# Mutating a minibinder against an ImmA/IrrE family metallo-endopeptidase

The target was an ImmA/IrrE family metallo-endopeptidase from a Peptococcaceae bacterium.

Target sequence: MIQLHWAINRAFEVLEKYDLWDTYVGLRQLRMICDNQDVYYTTFPFRGRIRERYVRTSDDIKVLTVDRRALGDTAMHKHLIAHGLGHHFLHQGNHCHLHTLYLDKQEIEAEQFAAVLLVPPGVLRSEDSWTPKKIALRCRVPTNVAARRFRIMERVGM

Starting binder sequence: MSPNEELRKLLDKAKDLFRDFKDGEEKAKNKEELRKIARRLYEKIEKVYEEVEELEKKHPGEIDKTIKRQIIILVVYADASLEDVEEDQ

Modelled complex:
């Protein structure tokens, strides 16, 4: 039990808070969390490698901007929202200033959070054998997210 | 002029800056030219945001949050646009 990352534990707490422990987490559920957390969701036609941006101002205005190119790809769309929610729940937010970047460690933490949020433990418990491919198909998440979730399940048992 | 009328002017100014950026982005011949216009947008939008903060200090509790959020969204877009161009080096 001591092997749990705090990002993984935080995702468990969020799943419990929103009663998502054993349910499919889709765009509707993710947008409900955004609304409940007063995180304003919007899209932008990014042109390069940036796909998502979460910003929190000093007066607590919170904005999650998702790459418009992802809207036709449900798995990627869910991943980007969950990643931004990772920064929201794990990292005290950045002030709205023009070059705020998260540390590499914080990006890894957001990815761990996203993998658990998108693939709840109760869903994994519903079957006896999983592969990353099976997780990706069942939960509609990108293969790299599914692979990360699979490794988390092997490490922590849930 | 009321503080929210001033805030709407600041929003309009931010929108105009973005329109100019988008026009310049369409006409940019190379990445260095795109970088210059993205940085110019960033610098000008930063000044707009500073004016929003000054307005709030003069009129605490009177600022329309919806209008302010729209300005913040444009600031986020400008920051992302500049970072996107610079990261793609």
């Amino acid at each position: 039990m001591i092997q749990l990352h705090w990002a993984i534990n935080r995702a468990f707490e969020v799943l419990e808070k929103y009663d998502l422990w054993d349910t499919y987490v889709g765009l509707r559920q993710l947008r409900m969390i955004c609304d409940n957390q007063d995180v304003y969701y919007t899209t932008f036609p990014f042109r390069g490698r940036i796909r998502e941006r979460y910003v929190r101002t000093s007066d607590d205005i919170k904005v999650l901007t998702v790459d418009r190119r992802a809207l036709g790809d449900t798995a990627m769309h869910k991943h980007l929202i969950a990643h931004g929610l990772g920064h929201h729940f794990l990292h005290q937010g950045n002030h709205c200033h023009l070059h705020t970047l998260y540390l590499d460690k914080q990006e890894i933490e957001a990815e761990q959070f996203a993998a658990v949020l998108l693939v709840p433990p109760g869903v994994l418990r519903s079957e006896d054998s999983w592969t990353p491919k099976k997780i990706a198909l069942r939960c509609r998440v990108p293969t790299n997210v599914a692979a990360r979730r699979f490794r988390i399940m092997e490490r922590v048992g849930m | 002029m009321s503080p929210n009328e001033e805030l709407r002017k600041l929003l309009d100014k931010a929108k105009d800056l973005f329109r100019d950026f988008k026009d310049g982005e369409e006409k940019a011949k190379n990445k260095e030219e795109l970088r210059k216009i993205a940085r110019r947008l960033y610098e000008k939008i930063e000044k707009v945001y500073e004016e929003v903060e000054e307005l709030e200090k003069k009129h605490p509790g009177e600022i329309d949050k919806t209008i302010k959020r729209q300005i913040i969204i444009l600031v986020v877009y400008a920051d992302a646009s500049l970072e996107d161009v610079e990261e793609d080096q």

Every structure and binding outcome here was predicted from a modeled interface, and none was measured.

## I72K/E83M

The verdict on I72K/E83M was reduced predicted binding. In the binder's third helix, I72 had packed against target T57 and I61, while E83 had touched target I50 and formed a salt bridge with R53. The mutant could not be placed reliably on the target. Burying a charge or removing the salt bridge could have been responsible, and neither mutation was kept.

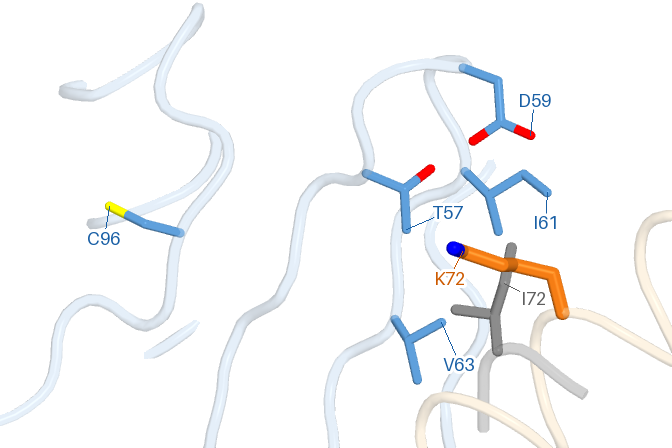
I72K near target T57, I61 and V63, with the old side chain in gray, the new one in orange and target residues in blue. Each close-up shows one of several predicted models, with close polar atoms joined by dashes; the text counts only contacts that most of the models share.

## R69A

With R69A, the binder was expected to bind about equally well. The long arginine in helix 3 had lain against target Y40 and I61. Alanine reached only Y40, but binder I73 picked up target T42, perhaps compensating. The parent sequence stayed unchanged.

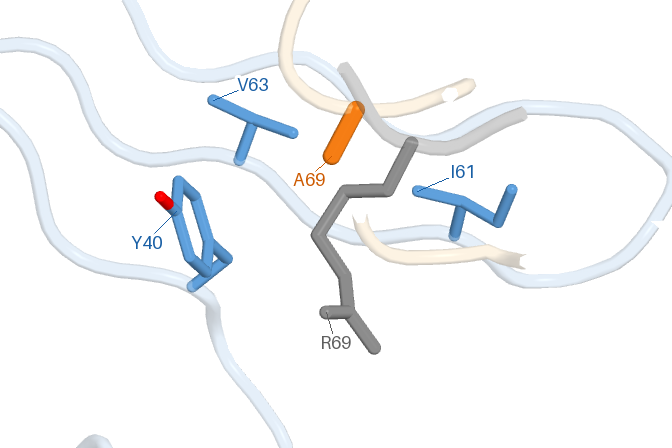
R69A beside target Y40, I61 and V63.

## K65R/D88E

K65R/D88E was worth a look, because it improved predicted binding. In helix 3, binder K65 had simply rested on target I61. Arginine kept that contact and added a salt bridge and a backbone hydrogen bond to the target's loop residue D59. Binder D84 also settled against target R47.

Position 88 made no steady contact before or after, so arginine's branched, hydrogen-bonding tip was the likelier cause, although it was not tested alone. Both mutations entered the parent sequence.

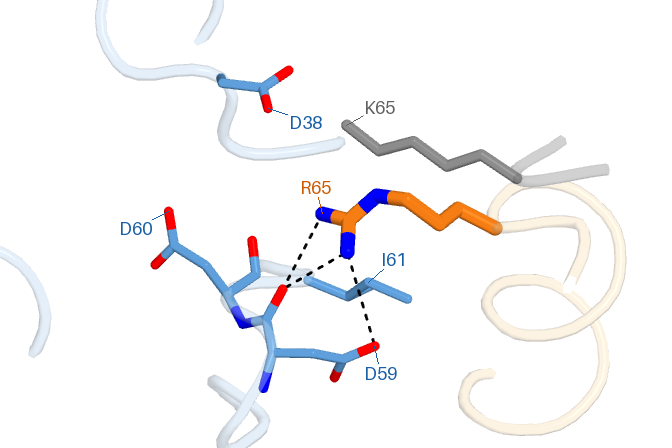
K65R near target D59, D60 and I61.

## A80E

A80E was classed as strongly destabilizing for predicted binding. The small alanine in helix 3 had sat against target F46, and with glutamate the model found no dependable binding arrangement. A carboxylate is costly to strip of water, which probably made it a poor match for this aromatic neighbor. The mutation was discarded.

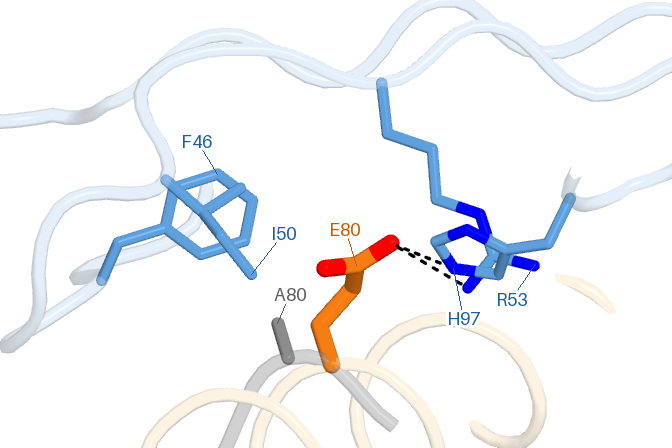
A80E among target F46, I50 and R53.

## A80I

The predicted affinity conferred by A80I far exceeded that of the parent sequence. Where alanine had reached only target F46, isoleucine packed against F44, F46, R53 and T65. Binder Y77 also gained packing on target T42 and T65, and binder E87 hydrogen-bonded to the backbone of target R49. Together with the glutamate result, this suggested an underfilled site suited to nonpolar bulk. A80I was carried forward.

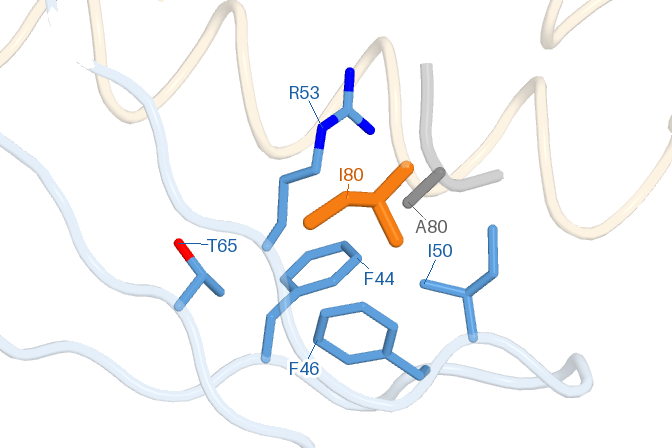
A80I surrounded by target F44, F46, R53 and T65.

## E87M

Versus the parent sequence, the E87M mutant was predicted to be an about equally good binder. Near the end of helix 3, methionine gave up the hydrogen bond to the backbone of target R49 and only grazed that residue. This peripheral bond apparently mattered little, and E87 stayed.

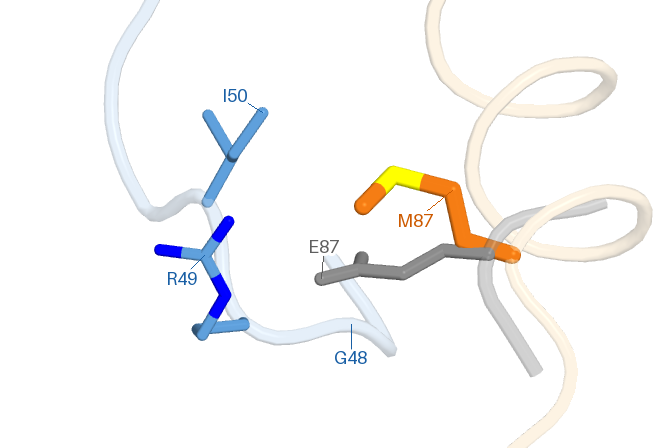
E87M beside target G48, R49 and I50.

## E46T/I73Y

The verdict on E46T/I73Y was greatly reduced predicted binding. Binder E46, in helix 2, had hydrogen-bonded to target H99, and binder I73, in helix 3, had packed on the strand residues Y40 and V63. No convincing complex emerged for the mutant. Threonine may have been too short or tyrosine too bulky, but their effects could not be separated. Both were dropped.

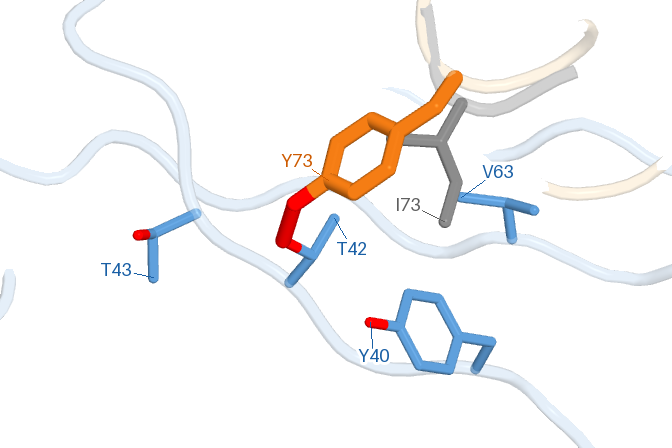
I73Y near target Y40, T42 and V63.

## E25D

Once E25D was made, the binder was predicted to bind better. The shorter acid in helix 1 preserved the salt bridge with target R47. Elsewhere, binder E83 and D84 both gained salt bridges with target R51, while binder E87 lost its bond to the backbone of target R49. Aspartate may have favored a different fit against this arginine-rich loop, though its own contact did not explain the gain. E25D joined the parent sequence.

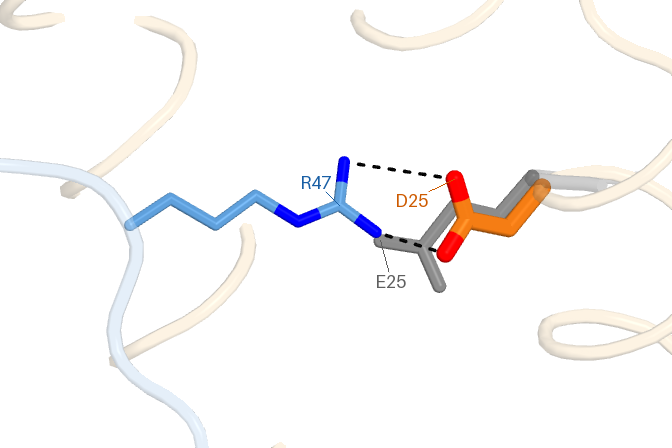
E25D beside target R47.

## Y77K/D84E

Y77K/D84E merited a look, as it impaired predicted binding. Binder Y77 had packed on target T42, F44 and T65 and hydrogen-bonded to T42 and the T43 backbone. Lysine retained only the F44 and T43 contacts. Farther along helix 3, E84 kept its hold on target R47 and reached F46 and G48, but neither it nor binder E83 paired with target R51. Either set of losses could have mattered, and the mutant was set aside.

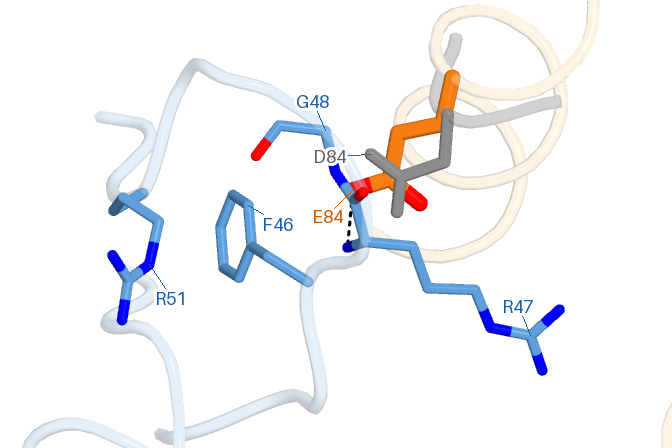
D84E beside target F46, R47, G48 and R51.

## E56T/E88D

E56T/E88D was classed as roughly neutral for predicted binding. In helix 2, threonine replaced an acid lying close to the like-charged target D59 and packed against that residue. However, binder E53 then approached D59, binder R65 lost its salt bridge there, and binder I72 left target I61, possibly canceling any relief. Position 88 went from brushing target R47 to having no steady contact. Neither mutation was adopted.

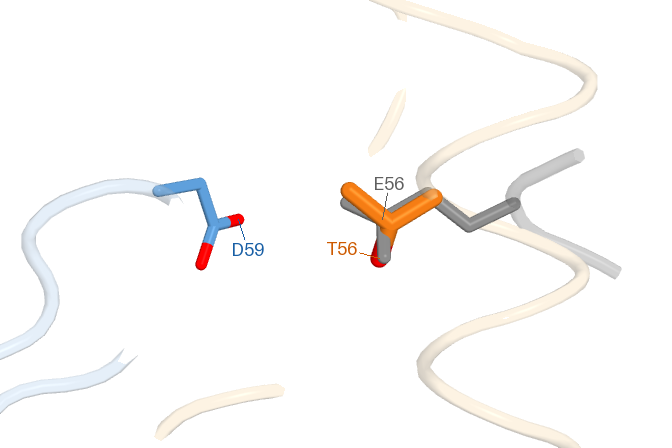
E56T beside target D59.

## E56R/I72F

The predicted affinity conferred by E56R/I72F roughly equaled that of the parent sequence. Binder R56 turned the repulsion with target D59 into a salt bridge, although binder E53 again drew near that acid. Binder F72 kept target T57 and exchanged I61 for V55, V63 and L98. Meanwhile, binder V76 lost target V55, and both salt bridges to target R51 disappeared. Gains and losses seemed to balance, and the parent sequence stood.

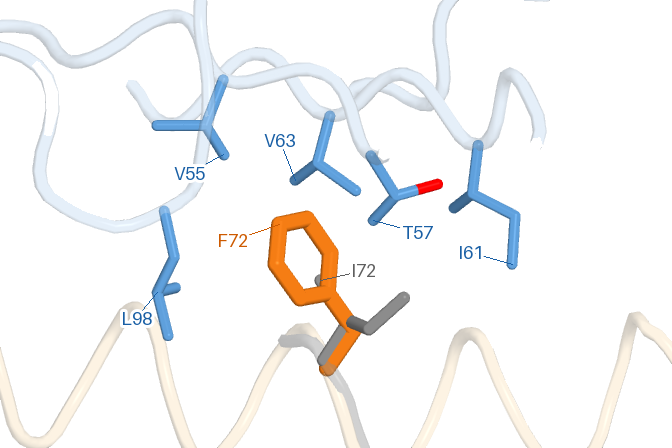
I72F among target V55, T57, I61, V63 and L98.

## I73F/D84S

Versus the parent sequence, I73F/D84S was predicted to be a much weaker binder. Binder F73 touched target T42 in place of Y40 and V63. Binder S84 lost the backbone bond to target R47 and traded the R51 salt bridge for a hydrogen bond. Binder F18 also left target F44, and binder Y77 lost target T43 and T65.

Both mutants with an aromatic ring at position 73 had now fared much worse, hinting at crowding, but each carried a second mutation. This pair was not kept.

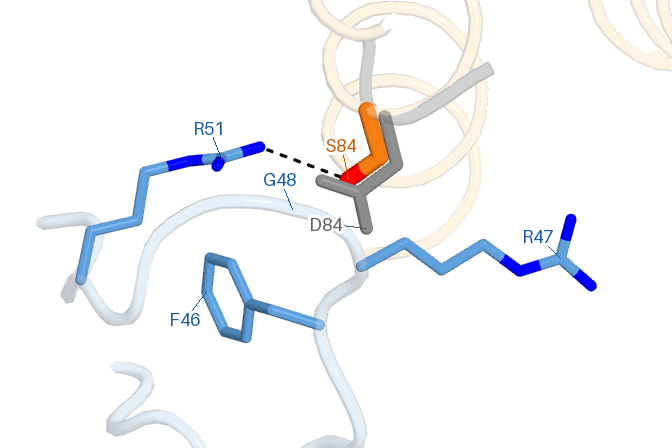
D84S near target F46, R47, G48 and R51.

## Y77K

The verdict on Y77K alone was reduced predicted binding. Lysine kept only the packing on target F44, giving up T42, T43 and T65. The salt bridges to target R51 vanished too, even with binder D84 intact, while binder E87 regained target R49. A flexible, charged chain apparently could not replace tyrosine's flat ring and hydroxyl against the strands, so Y77 remained.

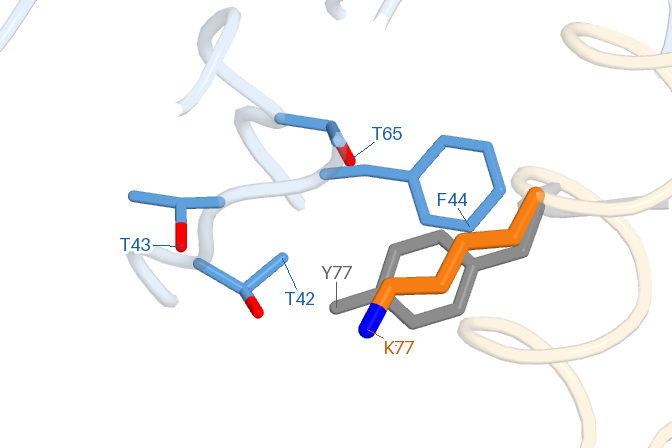
Y77K beside target T42, T43, F44 and T65.

## R69A in the updated parent sequence

When R69A was made again, the binder was expected to bind worse. Binder R69 by then lay across target Y40, I61 and V63, and alanine held only Y40. Binder I73 lost Y40, and the salt bridges to target R51 broke, although binder E87 again reached R49. The same mutation had been neutral in the starting binder, suggesting that arginine's long stem mattered more in the updated interface. R69 was retained.

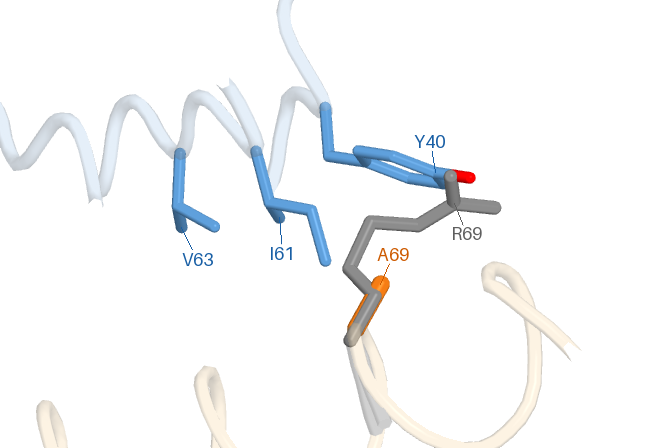
R69A near target Y40, I61 and V63.

## K57A

K57A was worth noting because it left predicted binding essentially unchanged. Neither lysine nor alanine at this helix 2 position made steady contact with the target, which probably explained the indifference. The mutation was not carried forward.

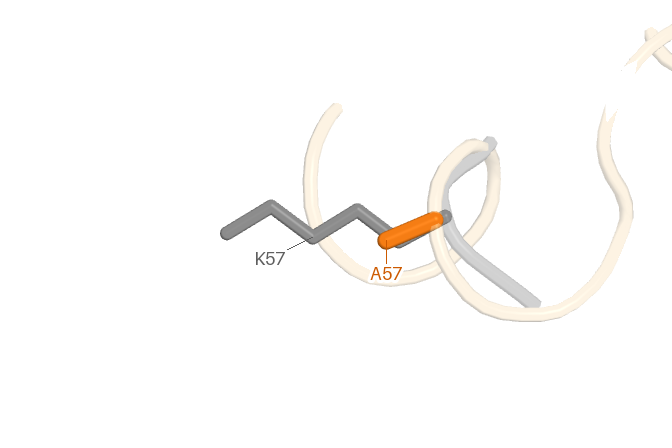
K57A, with no target residue close enough to be drawn.

## The resulting binder

The best design carried E25D/K65R/A80I/D88E. It had a confidently modeled interface and was predicted to bind far better than the starting binder.

Final binder sequence: MSPNEELRKLLDKAKDLFRDFKDGDEKAKNKEELRKIARRLYEKIEKVYEEVEELEKKHPGEIDRTIKRQIIILVVYADISLEDVEEEQ

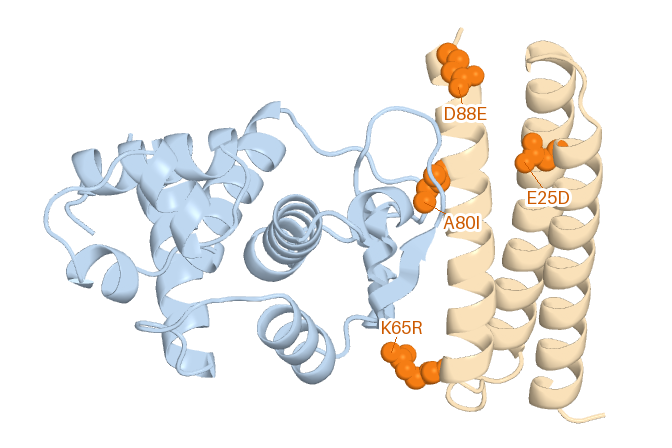
The final complex, with the target in pale blue, the binder in pale orange and side chains that differ from the start as orange spheres.

## What this target wants from a binder

The predictions favored a helix laying largely nonpolar side chains across the target's strands. Binder position 80 did best with isoleucine, which reached target F44, F46, R53 and T65. Tyrosine at 77 supplied both packing and hydrogen bonds, while binder I72, I73 and the stem of R69 covered target Y40, T57, I61 and V63. Binder F18, V75 and V76 extended this surface.

Around that core, the favored design matched the target's charges. Binder R65 and K68 faced target D59, and the acids at binder positions 25, 79, 83 and 84 met target R47, R51 and R53. Changes at binder positions 56, 57, 87 and 88 showed no clear benefit of their own.

The predictions argued against glutamate at binder position 80, lysine at 77 and, in the improved interface, alanine at 69. Aromatic rings at 73, lysine at 72 and removal of the acids at 46, 83 or 84 also warranted caution, although these were tested only in pairs.